# Reshaping a minibinder for an OST-HTH/LOTUS domain

This site poses a mixed chemical problem. A helical surface rich in glycine and alanine offers little side chain to grip, lysines and arginines add positive charge, and a strand region sets acidic residues beside isoleucines. The target is an OST-HTH/LOTUS domain-containing protein from Pseudomonadota, and the binder is a helical miniprotein of 94 residues.

Target sequence: MAIANLPDLREILTLAIEEKARDHGWAALGGVGAYISKNHASFDARNYGFTKLGPLVRAQNTIVIKEIPDGEITHIHVRLSNA

Starting binder: SNLSKKEIERLREEALELAFFLLEKVDDDELLRKAIIHAKQILRRMPKKYREEFGKLFLEEFAEVYIKQYGGPSEELKRIMKEIEEAIKEVLSE

Predicted structure:
């Protein structure tokens, strides 16, 4: 099966969010990205149809997004929807 | 350097997280500008003994994640790296 080599996206994201979560299950997107980079060196959002991690995570119905203002920028935080 | 191995490892982790934060912004010039200003403030709030090493690690980590994301170095990467270098230099001279 040609697609059998593509890792399970939900498993990757769940573990990364759980490991990087701090307050009430929320993890900063940058922390999630760093975790995936260290633990899944071949990970590439483009293999799943997205240009970057942000759009990829926003498309997952199992992930809740929170945007936290900090001056002129916003931080994207993510949480598992049933956590 | 006077920094322990444990301190350098912690700085590298923080630098990698900031690199991914910046990577999400590189496609929009206004967001990128604001993100670089934010990175400067992080460096300013950091104890002075860490600033130089953190700046070096941040540049290294950002280049690595950019190259992986976009398939190689580019003129755009060079331009962004120069902006980051200038921001770091400004903070270190304070």
């Amino acid at each position: 099966m040609a697609i059998a080599n593509l890792p399970d996206l939900r498993e990757i994201l769940t573990l990364a969010i759980e490991e990087k979560a701090r307050d009430h299950g929320w993890a900063a997107l940058g922390g999630v990205g760093a975790y995936i980079s260290k633990n899944h060196a071949s990970f590439d959002a483009r293999n799943y149809g997205f240009t970057k991690l942000g759009p990829l995570v926003r498309a997952q119905n199992t992930i809740v997004i929170k945007e936290i203002p900090d001056g002129e920028i916003t931080h994207i935080h993510v949480r598992l929807s049933n956590a | 350097s006077n920094l322990s191995k444990k301190e350098i490892e912690r700085l590298r982790e923080e630098a990698l997280e900031l690199a991914f934060f910046l990577l999400e912004k590189v496609d929009d010039d206004e967001l990128l500008r604001k993100a670089i200003i934010h990175a400067k403030q992080i460096l300013r709030r950091m104890p002075k003994k860490y600033r130089e090493e953190f700046g070096k690690l941040f540049l290294e980590e950002f280049a690595e994640v950019y190259i992986k994301q976009y398939g190689g170095p580019s003129e755009e990467l060079k331009r962004i790296m120069k902006e980051i270098e200038e921001a770091i230099k400004e903070v270190l001279s304070e």

All structures and binding changes here are computed predictions, and none has been checked by measurement. Each design is made from the best one so far, called the reference, and compared with it.

## 1. Val26→Tyr

Binder Val26, in the loop after helix 1, has no steady contact with the target. Swapping it for tyrosine is predicted to destabilize the complex severely. Tyr26 makes a backbone hydrogen bond to target Lys52, while helix 1 trades packing on target Leu29, Lys38 and Ile73 for Leu53 and Ile76. The bulky ring may disturb how that helix sits.

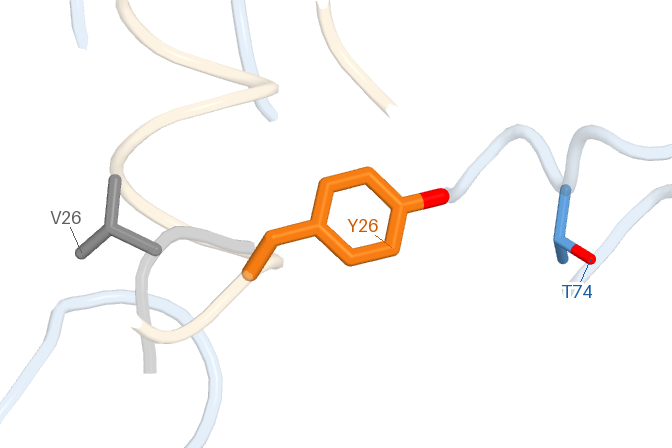
Val26→Tyr, with the old side chain in gray, the new one in orange and target Thr74 in blue. Here and below, any dashes link polar atoms that lie close in one sampled model; a bond that most other predictions lack is treated as absent in the text.

## 2. Lys25→Gln and His38→Tyr

Lys25 on binder helix 1 grazes target Lys52 and Thr74, and His38 on helix 2 rests against target Ile73 and His75. Together the swaps are expected to help, and this design becomes the reference. Gln25 has no steady contact, and Tyr38 keeps both of histidine's partners. Less repulsion near target Lys52 or better ring packing could be responsible.

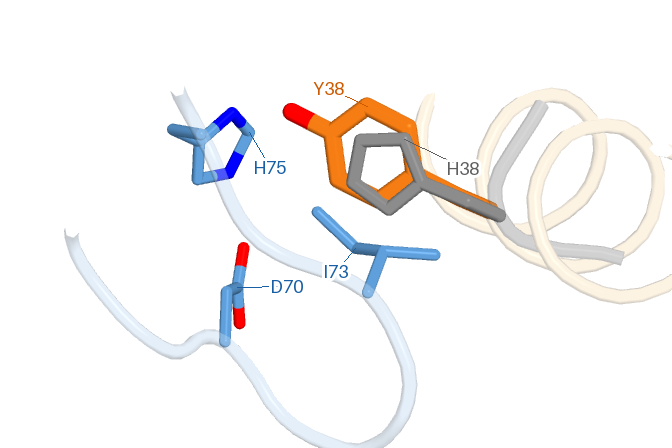
His38→Tyr beside target Asp70, Ile73 and His75.

## 3. Phe20→Val and Tyr38→Glu

Phe20 on binder helix 1 covers target Gly30, Gly33, Ala34 and Ser37, while binder Tyr38 lies on target Ile73 and His75. This design is predicted to bind far worse. Val20 reaches only target Gly33, and Glu38 touches Ile73 and hydrogen-bonds to His75. Losing either ring's surface could be costly, and this pair alone cannot separate them.

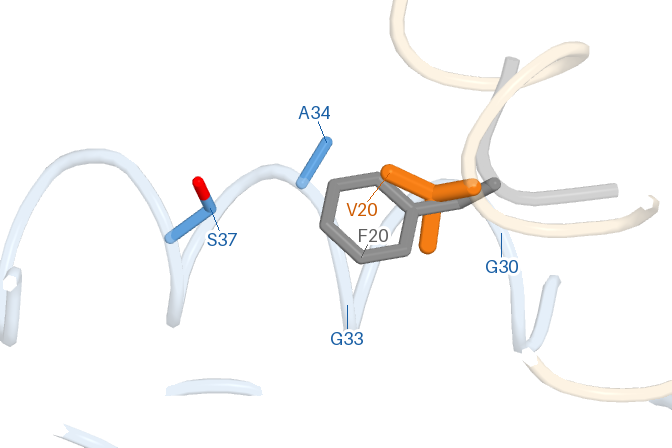
Phe20→Val with target Gly30, Gly33, Ala34 and Ser37.

## 4. Glu24→Asp, Lys34→Ile and Tyr38→Leu

Glu24 on binder helix 1 contacts target Leu29 and Lys52 and hydrogen-bonds to the Gly54 backbone. On helix 2, Lys34 touches target Glu72, and Tyr38 touches Ile73 and His75. The three swaps are predicted to impair binding. Asp24 bonds to the backbone of target Leu53 and Gly54, while Ile34 and Leu38 meet only Ile73. Binder Phe20 loses most of its original packing, perhaps because the shorter acid pulls helix 1 aside.

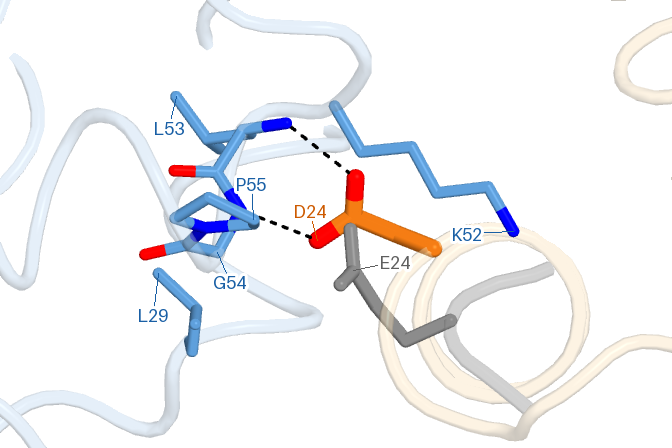
Glu24→Asp among target Leu29, Lys52, Leu53, Gly54 and Pro55.

## 5. Tyr38→Ile

Binder Tyr38, which spans target Ile73 and His75, is the only residue changed. The swap is expected to hurt. Ile38 keeps Ile73 but loses His75, and contacts along binder helix 1 rearrange. Hydrophobicity alone seems insufficient here: a long, flat ring probably covers the strand region better than a short, branched chain.

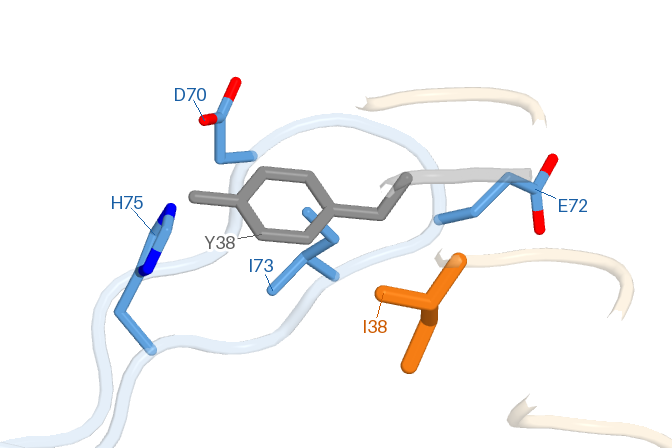
Tyr38→Ile near target Asp70, Glu72, Ile73 and His75.

## 6. Glu17→His, Phe21→Trp and Ala35→Val

On binder helix 1, Glu17 forms a salt bridge with target Lys20 and lies over Gly30 and Gly31. Binder Phe21 leans on target Ile73, which Ala35 on helix 2 just brushes. The combination is predicted to impair binding greatly. His17 keeps the glycines but loses the salt bridge, Trp21 moves to target Thr74, and Val35 has no steady partner. The lost charge pair and the added bulk are both plausible causes.

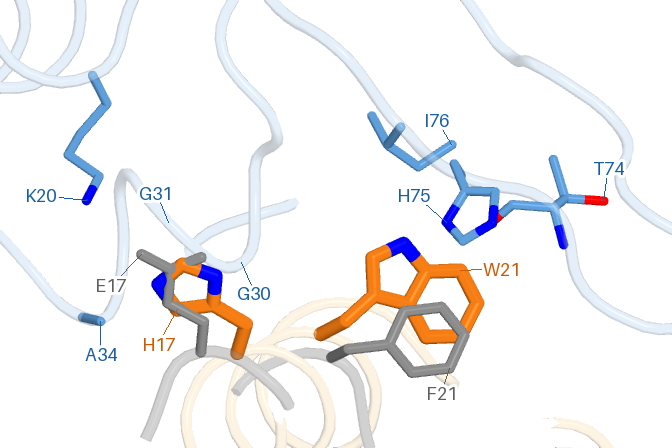
Glu17→His and Phe21→Trp with target Lys20, Gly30, Gly31, Thr74 and Ile76.

## 7. Glu24→Gln

Binder Glu24 sits against target Leu29 and Lys52, with hydrogen bonds to Lys52 and the Gly54 backbone. Its neutral counterpart is predicted to stabilize the complex, giving a new reference. The binder shifts: Gln24 packs against target Leu53 and bonds backbone to backbone with Gly54. Binder Phe21 moves from target Ile73 to Ile76, and binder Gln25 reaches Leu29. Target Lys52 gains a bond to the binder's Leu23 backbone and loses its salt bridge with Asp27. Removing the charge while keeping the length may allow this better seating.

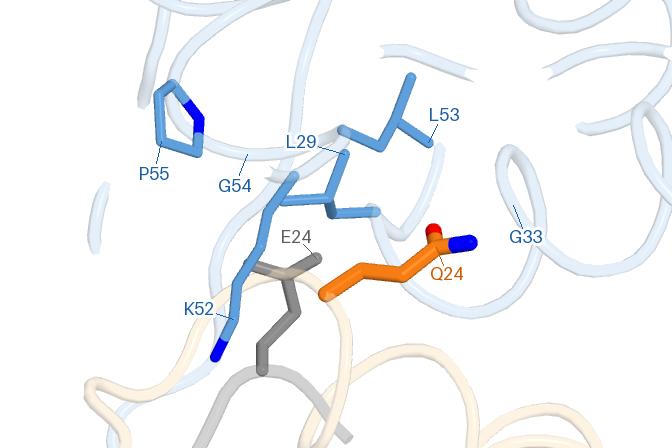
Glu24→Gln with target Leu29, Lys52, Leu53 and Gly54.

## 8. Phe21→Tyr, Asp27→Tyr and Arg45→His

Binder Phe21 rests on target Ile76, loop residue Asp27 skims target Lys52, and Arg45 on helix 2 pairs with target Asp70. These swaps are expected to hurt badly. Tyr21 adds contact with target Leu29 and Tyr27 stays marginal, but His45 loses hold of the target. The broken salt bridge is the most visible suspect, though it is not tested alone.

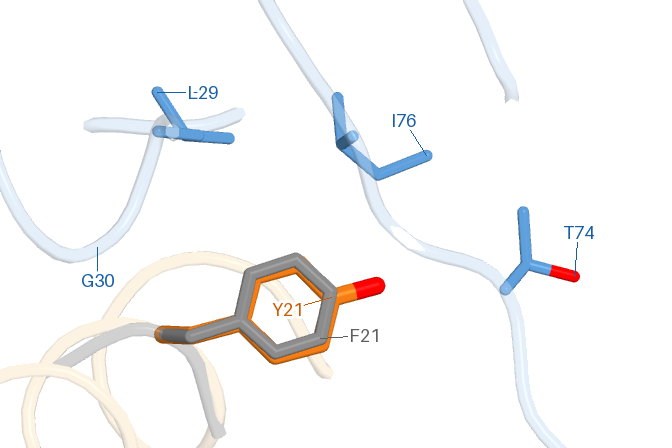
Phe21→Tyr beside target Leu29, Gly30, Thr74 and Ile76.

## 9. Gln25→Asn and Tyr38→Glu

Binder Gln25 touches target Leu29, and Tyr38 now combines packing on target Ile73 with a hydrogen bond to the Thr74 backbone. The pair is predicted to destabilize the complex strongly. The binder cannot be placed reliably, so its new contacts are unknown. Glu38 also appears in design 3, suggesting that an acid fits poorly near target Asp70 and Glu72.

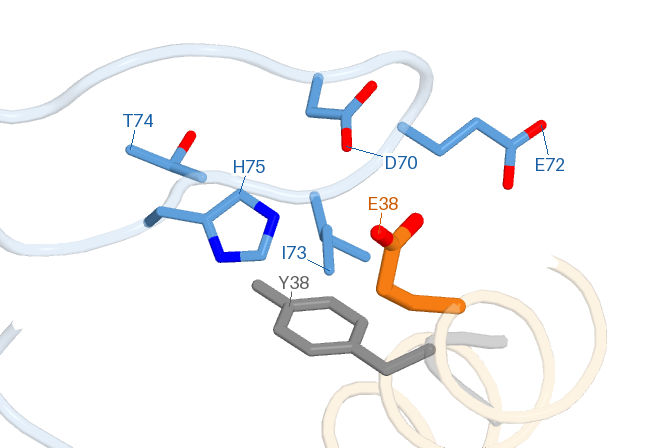
Tyr38→Glu with target Asp70, Glu72, Ile73, Thr74 and His75.

## 10. Glu13→Ala, Glu17→Asp and Tyr70→Asn

Glu13 and Glu17 on binder helix 1 both pair with target Lys20, and Glu17 also covers Gly30 and Gly31. Tyr70 on helix 3 hydrogen-bonds to target Lys52. The resulting design is predicted to bind much worse. Ala13 and Asn70 make no steady contact, and Asp17 keeps only Gly30. Leaving Lys20 without either acid probably matters, although Lys52 also loses bonds, including that to the binder's Leu23 backbone.

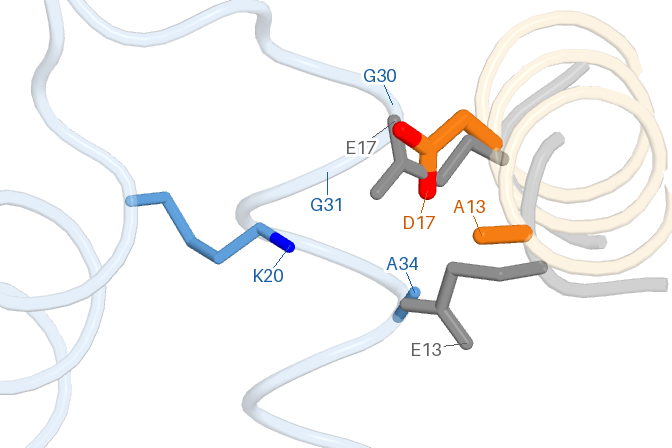
Glu17→Asp and Glu13→Ala near target Lys20, Gly30, Gly31 and Ala34.

## 11. Phe20→Val, Glu64→Lys and Lys78→Glu

Binder Phe20 lies across target Gly30, Gly33, Ala34 and Ser37, whereas Glu64 on helix 3 and Lys78 on helix 4 have no steady target partner. The trio is predicted to improve binding and is carried forward as the reference. Val20 sits on Gly33 and Ala34, and the two reversed charges remain unengaged. Binder Glu13 gains a salt bridge with target Lys38, and Gln24 a bond to the target's Leu53 backbone. The smaller residue may let the helices settle together, but longer-range electrostatics could also contribute. Valine's presence here points further suspicion at Glu38 in design 3, though the reference differs.

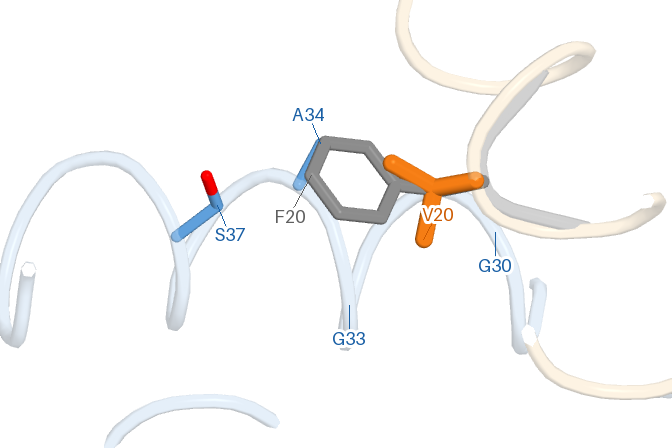
Phe20→Val against target Gly30, Gly33, Ala34 and Ser37.

## 12. Glu17→His and Gln41→Lys

Binder Glu17 engages target Lys20, Gly30 and Gly31. Gln41 on helix 2 hydrogen-bonds to the backbone of target Asp70 and Glu72 and touches Ile73. Replacing both is expected to hurt. Lys41 trades those hydrogen bonds for a salt bridge with Asp70, His17 keeps only the glycines, and binder Glu13 loses target Lys38. The new charge pair apparently does not repay the losses.

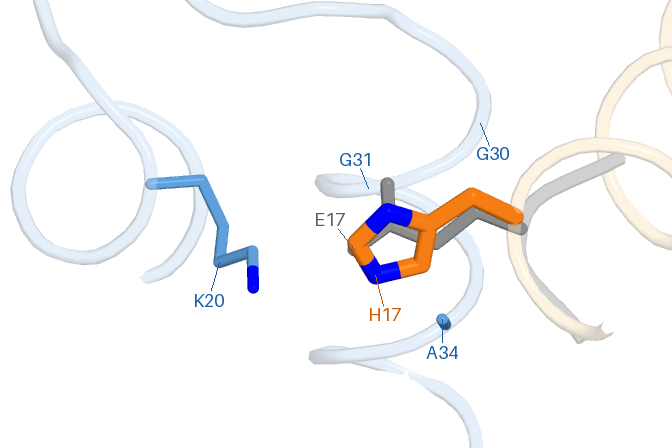
Glu17→His with target Lys20, Gly30, Gly31 and Ala34.

## 13. Val20→Trp, Gln25→Arg and Tyr70→Glu

Binder Val20 contacts target Gly33 and Ala34, Gln25 contacts target Leu29, and Tyr70 lightly touches target Lys52. This set is predicted to impair binding sharply. Trp20 adds a hydrogen bond to target Ser37 and Glu70 pairs with Lys52, but Arg25 leaves Leu29 and binder Val26 loses its backbone bond to Lys52. Crowding by tryptophan, or arginine's charge near that lysine, may outweigh the gains.

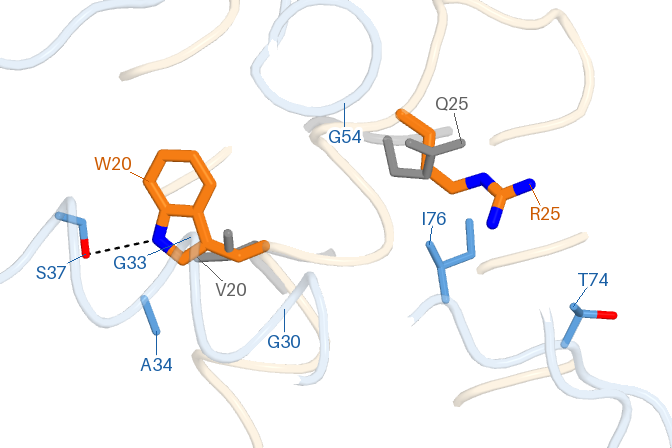
Val20→Trp and Gln25→Arg with target Gly33, Ala34, Ser37, Thr74 and Ile76.

## 14. Leu23→Trp

Leu23 on binder helix 1 bonds to target Lys52 through its backbone. Tryptophan here is predicted to destabilize the complex. The bond survives, and binder Ile42 and Lys68 gain contacts with target Ile73 and Ser37, respectively. The contacts do not explain this result.

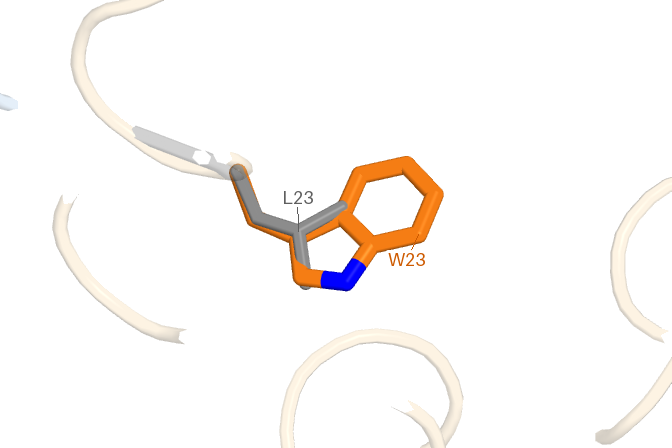
Leu23→Trp, with no target residue close enough to be drawn.

## 15. Gln41→Lys and Gln69→Trp

Binder Gln41 touches target Ile73 and bonds to the Asp70 and Glu72 backbone, while Gln69 on helix 3 makes a backbone hydrogen bond to target Arg46. With both swapped, the design is predicted to bind worse. Trp69 keeps its bond and adds packing on Arg46. Lys41 gains a salt bridge with Asp70 but drops the Glu72 bond. As in design 12, an amide may suit this backbone better than a charge, though Lys41 is never tested alone.

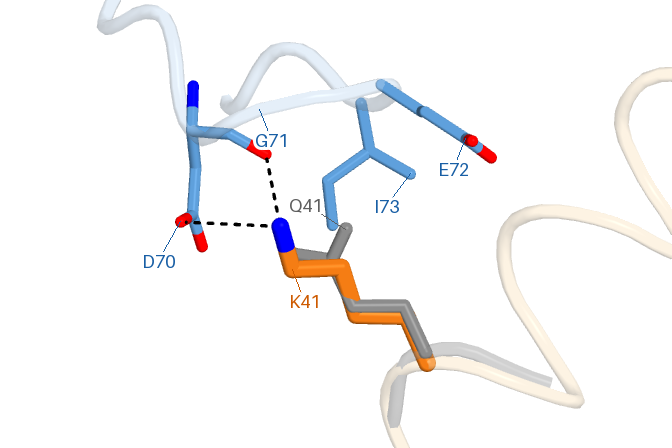
Gln41→Lys beside target Asp70, Gly71, Glu72 and Ile73.

## 16. Lys68→Glu

Lys68 on binder helix 3 hydrogen-bonds to the backbone of target Ala41. Reversing its charge is predicted to leave binding about the same, and the reference stays. Glu68 only grazes target Ser37, so the lost bond probably contributes little.

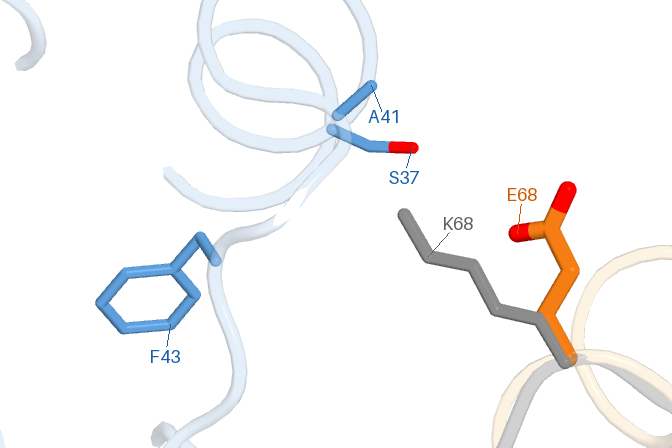
Lys68→Glu near target Ser37, Ala41 and Phe43.

## The resulting binder

Design 11 is the best overall and is predicted to bind far better than the start. It carries Phe20→Val, Glu24→Gln, Lys25→Gln, His38→Tyr, Glu64→Lys and Lys78→Glu.

Final binder: SNLSKKEIERLREEALELAVFLLQQVDDDELLRKAIIYAKQILRRMPKKYREEFGKLFLEEFAKVYIKQYGGPSEELERIMKEIEEAIKEVLSE

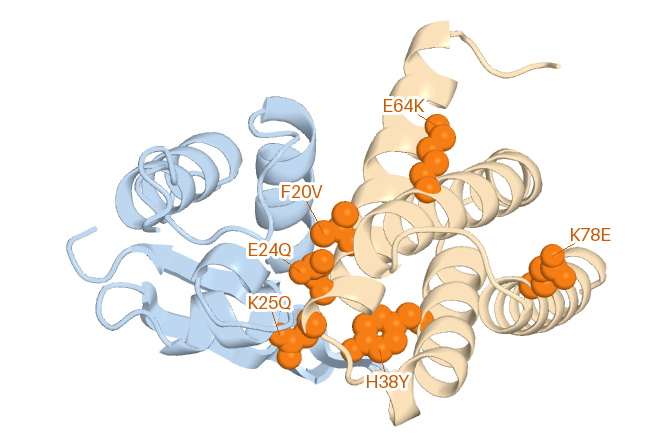
The final complex, with the target in pale blue, the binder in pale orange and side chains that differ from the start as orange spheres.

## What this target wants from a binder

The predictions favor an interface carried by binder helices 1 and 2. On helix 1, they favor glutamates at 13 and 17 to reach target Lys20, valine or phenylalanine at 20 over target Gly33 and Ala34, and phenylalanine at 21 against target Ile76. Neutral glutamines suit 24 and 25, beside binder backbone that bonds to target Lys52. On helix 2, they favor tyrosine at 38 over target Ile73, glutamine at 41 for the target's backbone, and arginine at 45 for target Asp70. Single swaps support Gln24 and Tyr38, while the other preferences rest on combined swaps.

The predictions argue against large rings at binder positions 23 and 26 and aliphatic residues at 38. Less directly, they disfavor an acid at 38, tryptophan at 20, lysine at 41 and giving up the salt bridges to target Lys20 and Asp70.